Client: A tryptophan on a strand stands out in this site, which is otherwise made of helices and loops. The target is a YbjN domain-containing protein from Candidatus Thorarchaeota: MSKLDDIAALLDEIEIIYTREEAGLLMVWDTAQFDDLKVLILASPDENWIFITALFTKFSKIPQEEQHKLMYDMLVSSWKVNGVKFVITKDDYISVTAETNDTDLTGEELRTLIDNTVGACDVLATFTPGYGD

My starting nanobody, numbered sequentially rather than by an antibody scheme, is: EVQLVESGGGVVQPGGSLRLSCAASGSISGAINMAWYRQAPGKQRELVALILSNGFAVSADSVKGRFTISRVNAKDTVYLQMNSLRPEDTALYYCYMLSRSRRGSVHYWGQGTLVTVSS

In silico complex, binder last:
Amino acid sequence: MSKLDDIAALLDEIEIIYTREEAGLLMVWDTAQFDDLKVLILASPDENWIFITALFTKFSKIPQEEQHKLMYDMLVSSWKVNGVKFVITKDDYISVTAETNDTDLTGEELRTLIDNTVGACDVLATFTPGYGD
Amino acid sequence: EVQLVESGGGVVQPGGSLRLSCAASGSISGAINMAWYRQAPGKQRELVALILSNGFAVSADSVKGRFTISRVNAKDTVYLQMNSLRPEDTALYYCYMLSRSRRGSVHYWGQGTLVTVSS
């Protein structure tokens, strides 16, 4: 069984709705700042890690005069949030990402990672008014 | 279902202070986020301040240093301390809760409390 098959079984156990996509397991959430927030669960190529991630706009679309403050706010907020980081991906996307290599992951531990990721998306929206998806 | 009831709004002079309260009908200890939003006439609703379950807070730039969000889980209550009020802070202030549910998350809005800052 693949790592994502194991995670899907956990999602079924805790009754979280998802769809299987080519890239991973897709969840959709509504928050104050987002309608239809897409959160994707991926596995590393070696199957040792999972990632819970939400992608936003490309960093290069942020006005240059705002980019320094945005990067600073992302770094400070990564310190404030639990188990989640704010990053710029190799493909230039601003992203919220949680990760784990826990081989004994429980449904409740998975739910906590998902909750932290979803909550952090509204934190990110604080720094990016008008650029949130 | 959780109900959020705001209180503490009113009319105040520029430079004054107000403290808003948001009482929840259920436990807030498991909330993913609690927040205050505001909407001025003819404008879009905007985030004022957000508090995480761990107690850390994030504020909009327009209110940093003047407004402080806090939560007291034992009272199921969230507060917004508003200092150095300006006419542009005039708005309807809404409490917001993002909570976990069995099948995902749910979010709740209060009905709002009006803050008017006028000379």

Consultant: Every structure and binding effect we discuss is a computed prediction, with no laboratory measurement behind it. Each variant is compared with the parent sequence, meaning the best design so far.

Client: What does I32Y/Y96L/R103I do?

Consultant: It is predicted to be severely damaging. In the parent sequence, I32 rests against target D115, Y96 hydrogen-bonds to the backbone of target A32, and R103 grazes target E15. The variant has no reliable pose, so the responsible replacement is unclear.

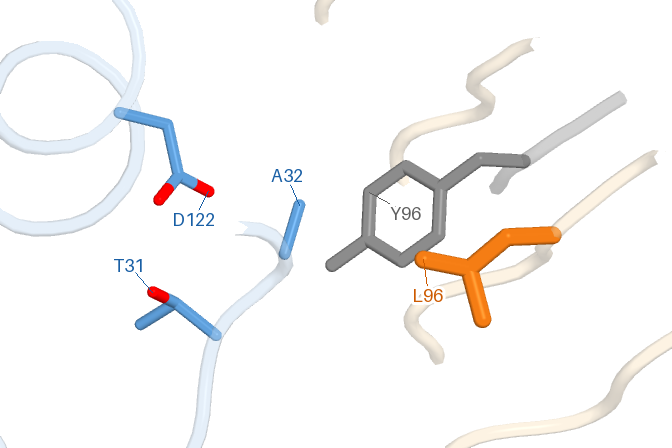
Y96L near target T31, A32 and D122, with the old side chain gray, the new one orange and target residues blue. The close-ups each come from a single predicted structure, whose polar contacts are dashed; only those that persist from model to model count as bonds in the text.

Client: And I32W alone?

Consultant: Predicted affinity is far lower, and the nanobody cannot be placed confidently. Tryptophan may be too bulky where this CDR1 isoleucine meets the target helix at D115.

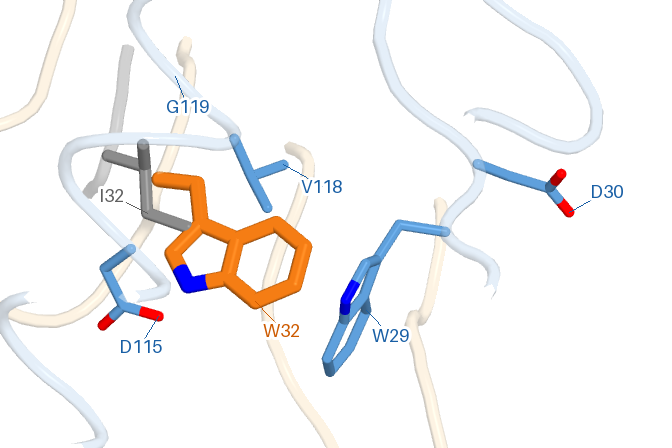
I32W beside target W29, D115 and V118.

Client: What about R102Y/R103H/G104D in CDR3?

Consultant: It is a much poorer predicted binder, with no dependable pose. Tyrosine cannot keep R102's salt bridge to target E15, and an added aspartate may be unwelcome on this largely acidic surface.

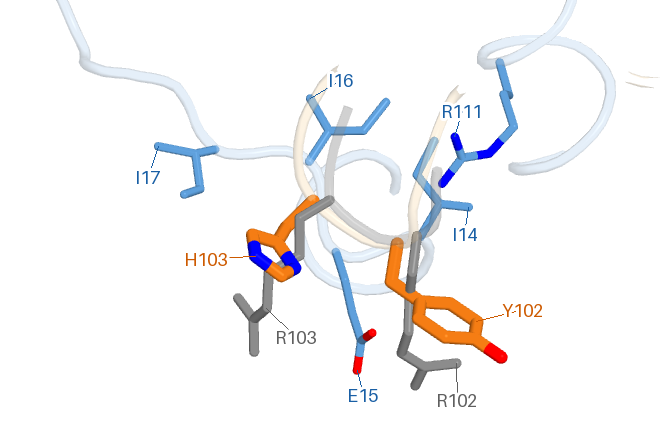
R102Y and R103H near target E15, I17 and R111.

Client: How does Y96E/R100T/G104I fare?

Consultant: It is predicted to diminish binding sharply, leaving the placement uncertain. It removes Y96's ring from target A32 and R100's salt bridges to target E108 and D115. It also enlarges G104, whose backbone bonds to target R111. Any of these could contribute.

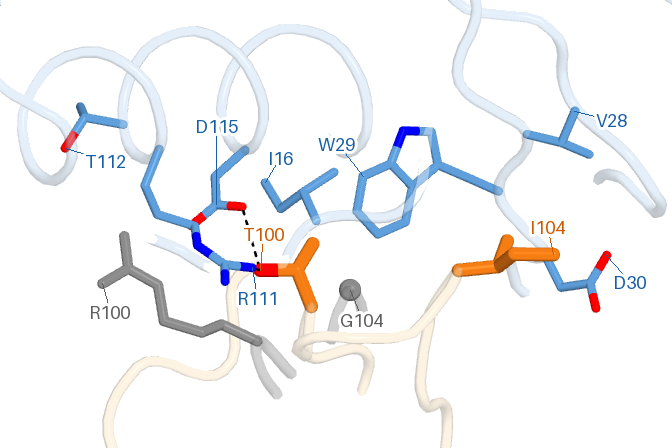
R100T and G104I near target W29, R111 and D115.

Client: And V58P/S101V/G104Q?

Consultant: This is predicted to be tolerated, without gain, so the parent sequence stays. Proline keeps valine's contact with target T126. V101 still bonds to target R111 through its backbone, which needs no serine hydroxyl. Q104 trades glycine's bond to target R111 for contact with target W29.

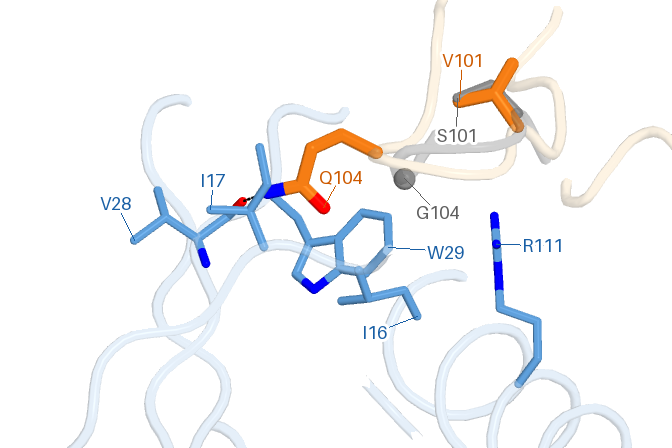
G104Q and S101V near target W29 and R111.

Client: What happens with R103Y?

Consultant: Predicted affinity is lower. Both side chains only brush target E15, although binder L50 loses contact with target D122 elsewhere. Losing a positive charge might matter, but the local contacts explain little.

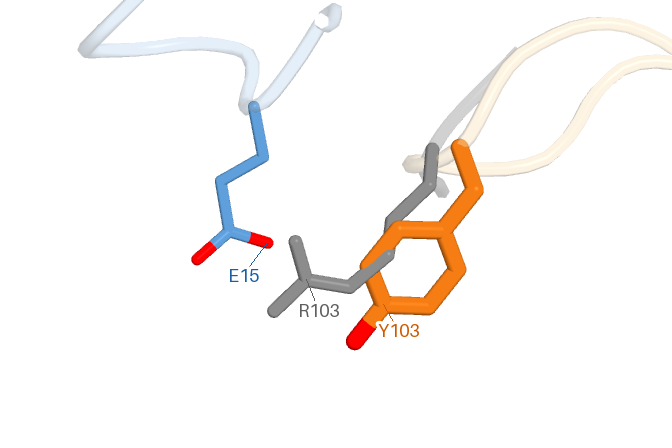
R103Y beside target E15.

Client: What about A31I/N33Y/S105F?

Consultant: It is predicted to boost binding greatly and becomes the parent sequence. Where N33 bonds to the backbone of target G119, Y33 lies against target G119 and D122 and hydrogen-bonds to the latter. Glycine's missing side chain plausibly leaves room for a ring on the helix. S105 touches only target W29, whereas F105 also reaches D115 and V118, probably burying more nonpolar surface. Binder position 31 makes no steady contact either way. This variant alone cannot apportion the credit.

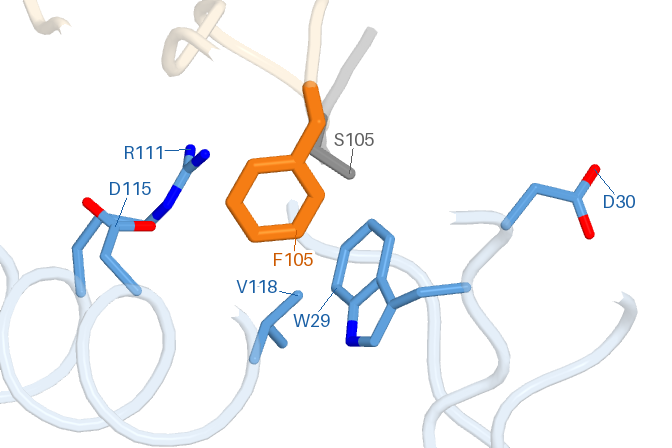
S105F among target W29, D115 and V118.

Client: How does Y33F/Y96I/R102I compare?

Consultant: It is a far poorer predicted binder, without a trustworthy pose. Three features go together: the hydroxyl bonding to target D122, the ring against target A32, and the charge paired with target E15.

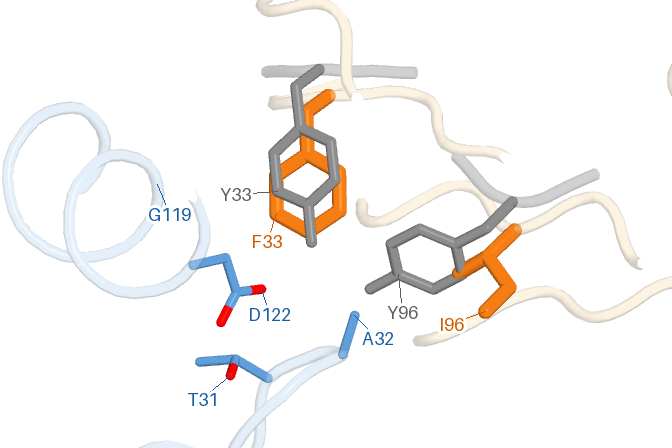
Y33F and Y96I near target A32, G119 and D122.

Client: And Y96S?

Consultant: That is predicted to be damaging. Serine scarcely reaches target A32, which tyrosine covers, and binder R102, R103 and H107 each lose a polar contact. The ring may help position the rest of CDR3.

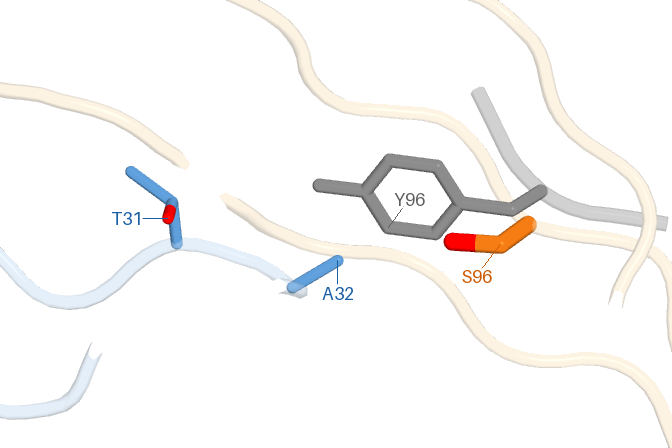
Y96S beside target T31 and A32.

Client: What does Y33F do by itself?

Consultant: Predicted affinity is much lower. The ring still sits against target G119 and D122, but the hydrogen bond to D122 disappears, as does binder R102's backbone bond to target R111. A ring beside that carboxylate apparently needs a hydroxyl to offer it a polar partner.

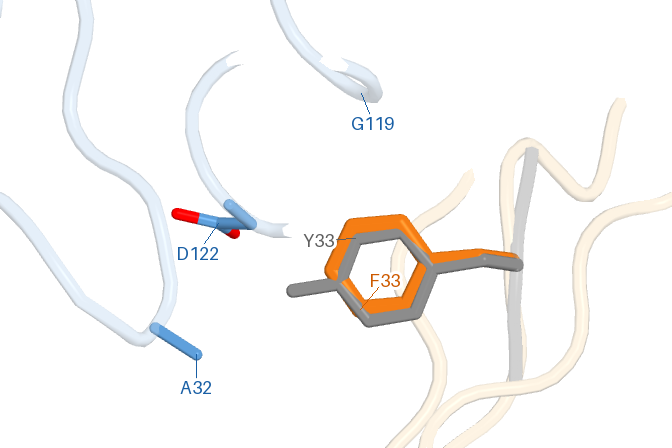
Y33F beside target G119 and D122.

Client: What about F56W in CDR2?

Consultant: Predicted affinity is about the same, so F56 stays. Phenylalanine touches target W79 and K80, while the larger tryptophan touches only K80 and finds no new partner.

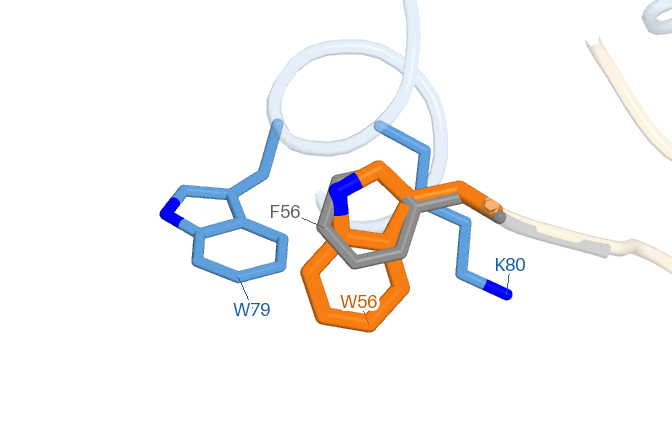
F56W beside target W79 and K80.

Client: And Y33I/S101G/F105G?

Consultant: It is predicted to be tolerated, but brings no gain and is not kept. I33 retains packing against target G119 and D122 without the hydrogen bond, and G101 lets go of target R111. G105 exchanges the ring's packing for a backbone bond to target D30. The pose shifts, bringing binder I32 against target W29 and binder L52 against target G119. That rearrangement may compensate, so neither ring appears indispensable in every setting.

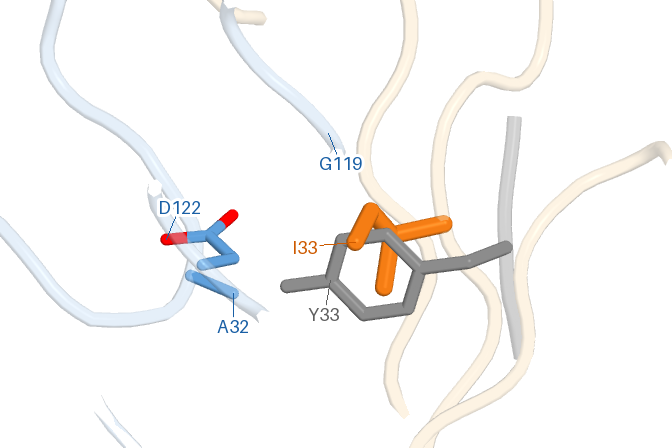
Y33I near target A32, G119 and D122.

Client: How does L50F fare?

Consultant: It is predicted to diminish binding greatly. Both side chains contact target D122 and V123, but binder Y37 loses its hydrogen bond to target Q33. The rigid ring may crowd a space that leucine already fills.

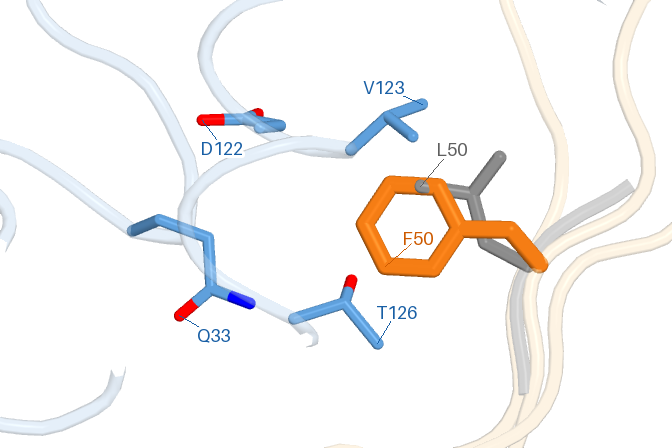
L50F among target Q33, D122 and V123.

Client: What about H107Q?

Consultant: This replacement is predicted to be advantageous and joins the parent sequence. Histidine bonds to the backbone of target D30, while glutamine bonds to that of target A32, and both touch target T31. Binder Y96 also regains a bond to the target A32 backbone. The flexible amide seems to suit this loop's exposed peptide groups.

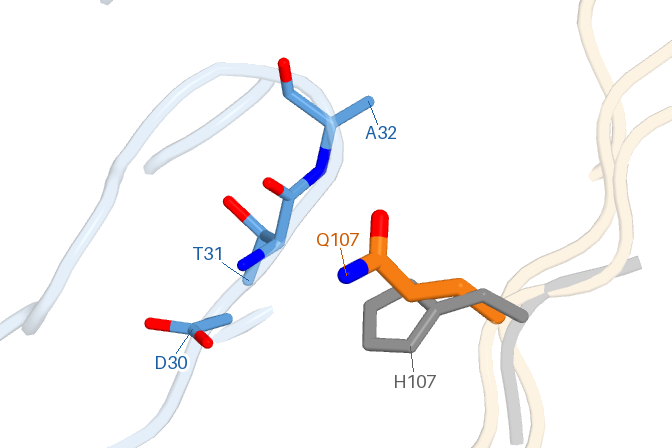
H107Q beside target D30, T31 and A32.

Client: And S101G/R103V/G104S?

Consultant: It is a poorer predicted binder. G101 keeps the backbone bond to target R111, and V103 replaces arginine's glancing contacts with packing against target I17. However, S104 loses glycine's bond to target R111, and binder R100 loses its salt bridge to target E108. Those losses may outweigh the new packing.

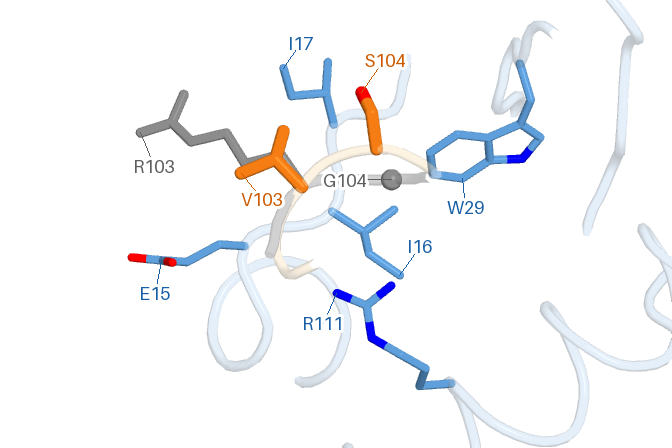
R103V and G104S near target I17, W29 and R111.

Client: What does L52R do?

Consultant: Predicted affinity is lower. Arginine keeps leucine's contact with target V81, but binder N54 and A57 both lose hydrogen bonds to target K80. A long, positive side chain near that lysine may unsettle CDR2.

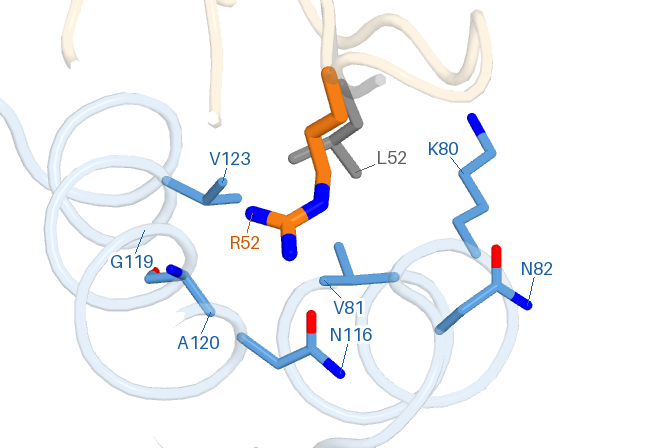
L52R near target K80, V81 and N82.

Client: What about F105S?

Consultant: This reversion is predicted to diminish binding. Serine still touches target W29 and adds a bond to the target D30 backbone, but gives up target D115 and V118. That suggests phenylalanine's broader packing contributes in this parent sequence.

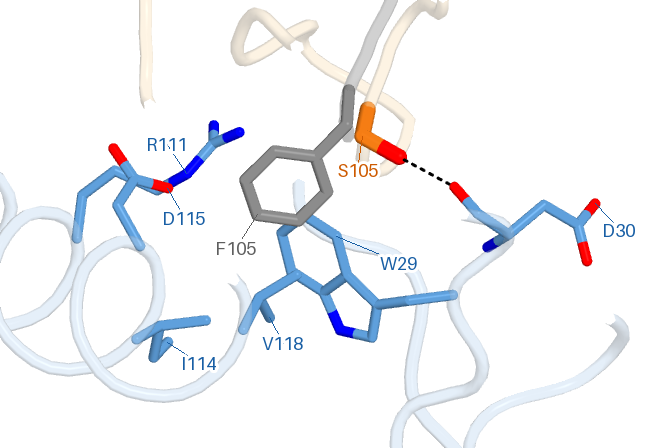
F105S among target W29, D30, D115 and V118.

Client: And I32H?

Consultant: It is predicted to be strongly damaging. Histidine keeps the contact with target D115 and even bonds to its backbone, while binder R100 stops packing against that residue. As with tryptophan, a ring may fit worse than branched isoleucine, though the contacts hardly explain so large a drop.

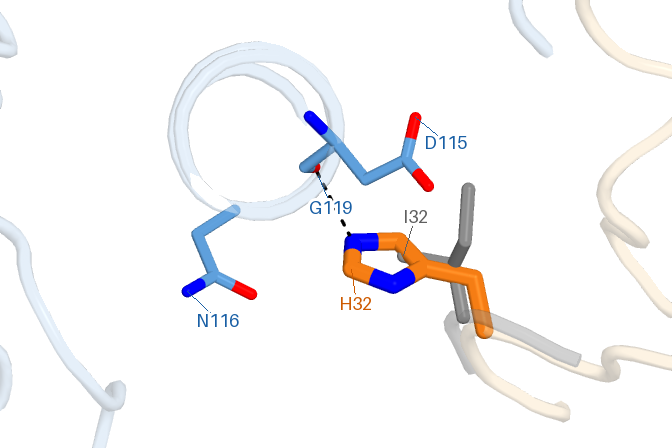
I32H beside target D115, N116 and G119.

Client: Which design comes out best overall?

Consultant: A31I/N33Y/S105F/H107Q, a far better predicted binder than the start, with a confidently modelled interface: EVQLVESGGGVVQPGGSLRLSCAASGSISGIIYMAWYRQAPGKQRELVALILSNGFAVSADSVKGRFTISRVNAKDTVYLQMNSLRPEDTALYYCYMLSRSRRGFVQYWGQGTLVTVSS

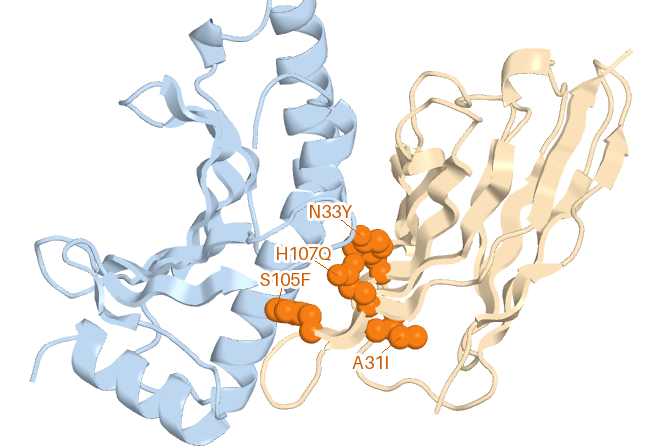
The final complex, with the target pale blue, the binder pale orange and the side chains of A31I/N33Y/S105F/H107Q as orange spheres.

Client: So what does this target want from a binder?

Consultant: The predictions favor tyrosine at binder position 33, covering target G119 and bonding to D122, and phenylalanine at 105, spanning target W29, D115 and V118. Losing both is tolerated in one combination with a shifted pose. Along the target loop at T31 and A32, they favor binder Y96 and Q107, which combine packing with hydrogen bonds to the backbone.

They also favor keeping aliphatic side chains at binder positions 32, 50 and 52. Binder R100 and R102 pair with target acids and look worth keeping, although neither is replaced alone. Binder positions 56, 58 and 101 seem more permissive.

The replacements to avoid are rings at 32 or 50, arginine at 52, tyrosine at 103, serine at 96 or 105, and phenylalanine at 33. An extra hydrogen bond does not guarantee higher predicted affinity when packing is lost along with it.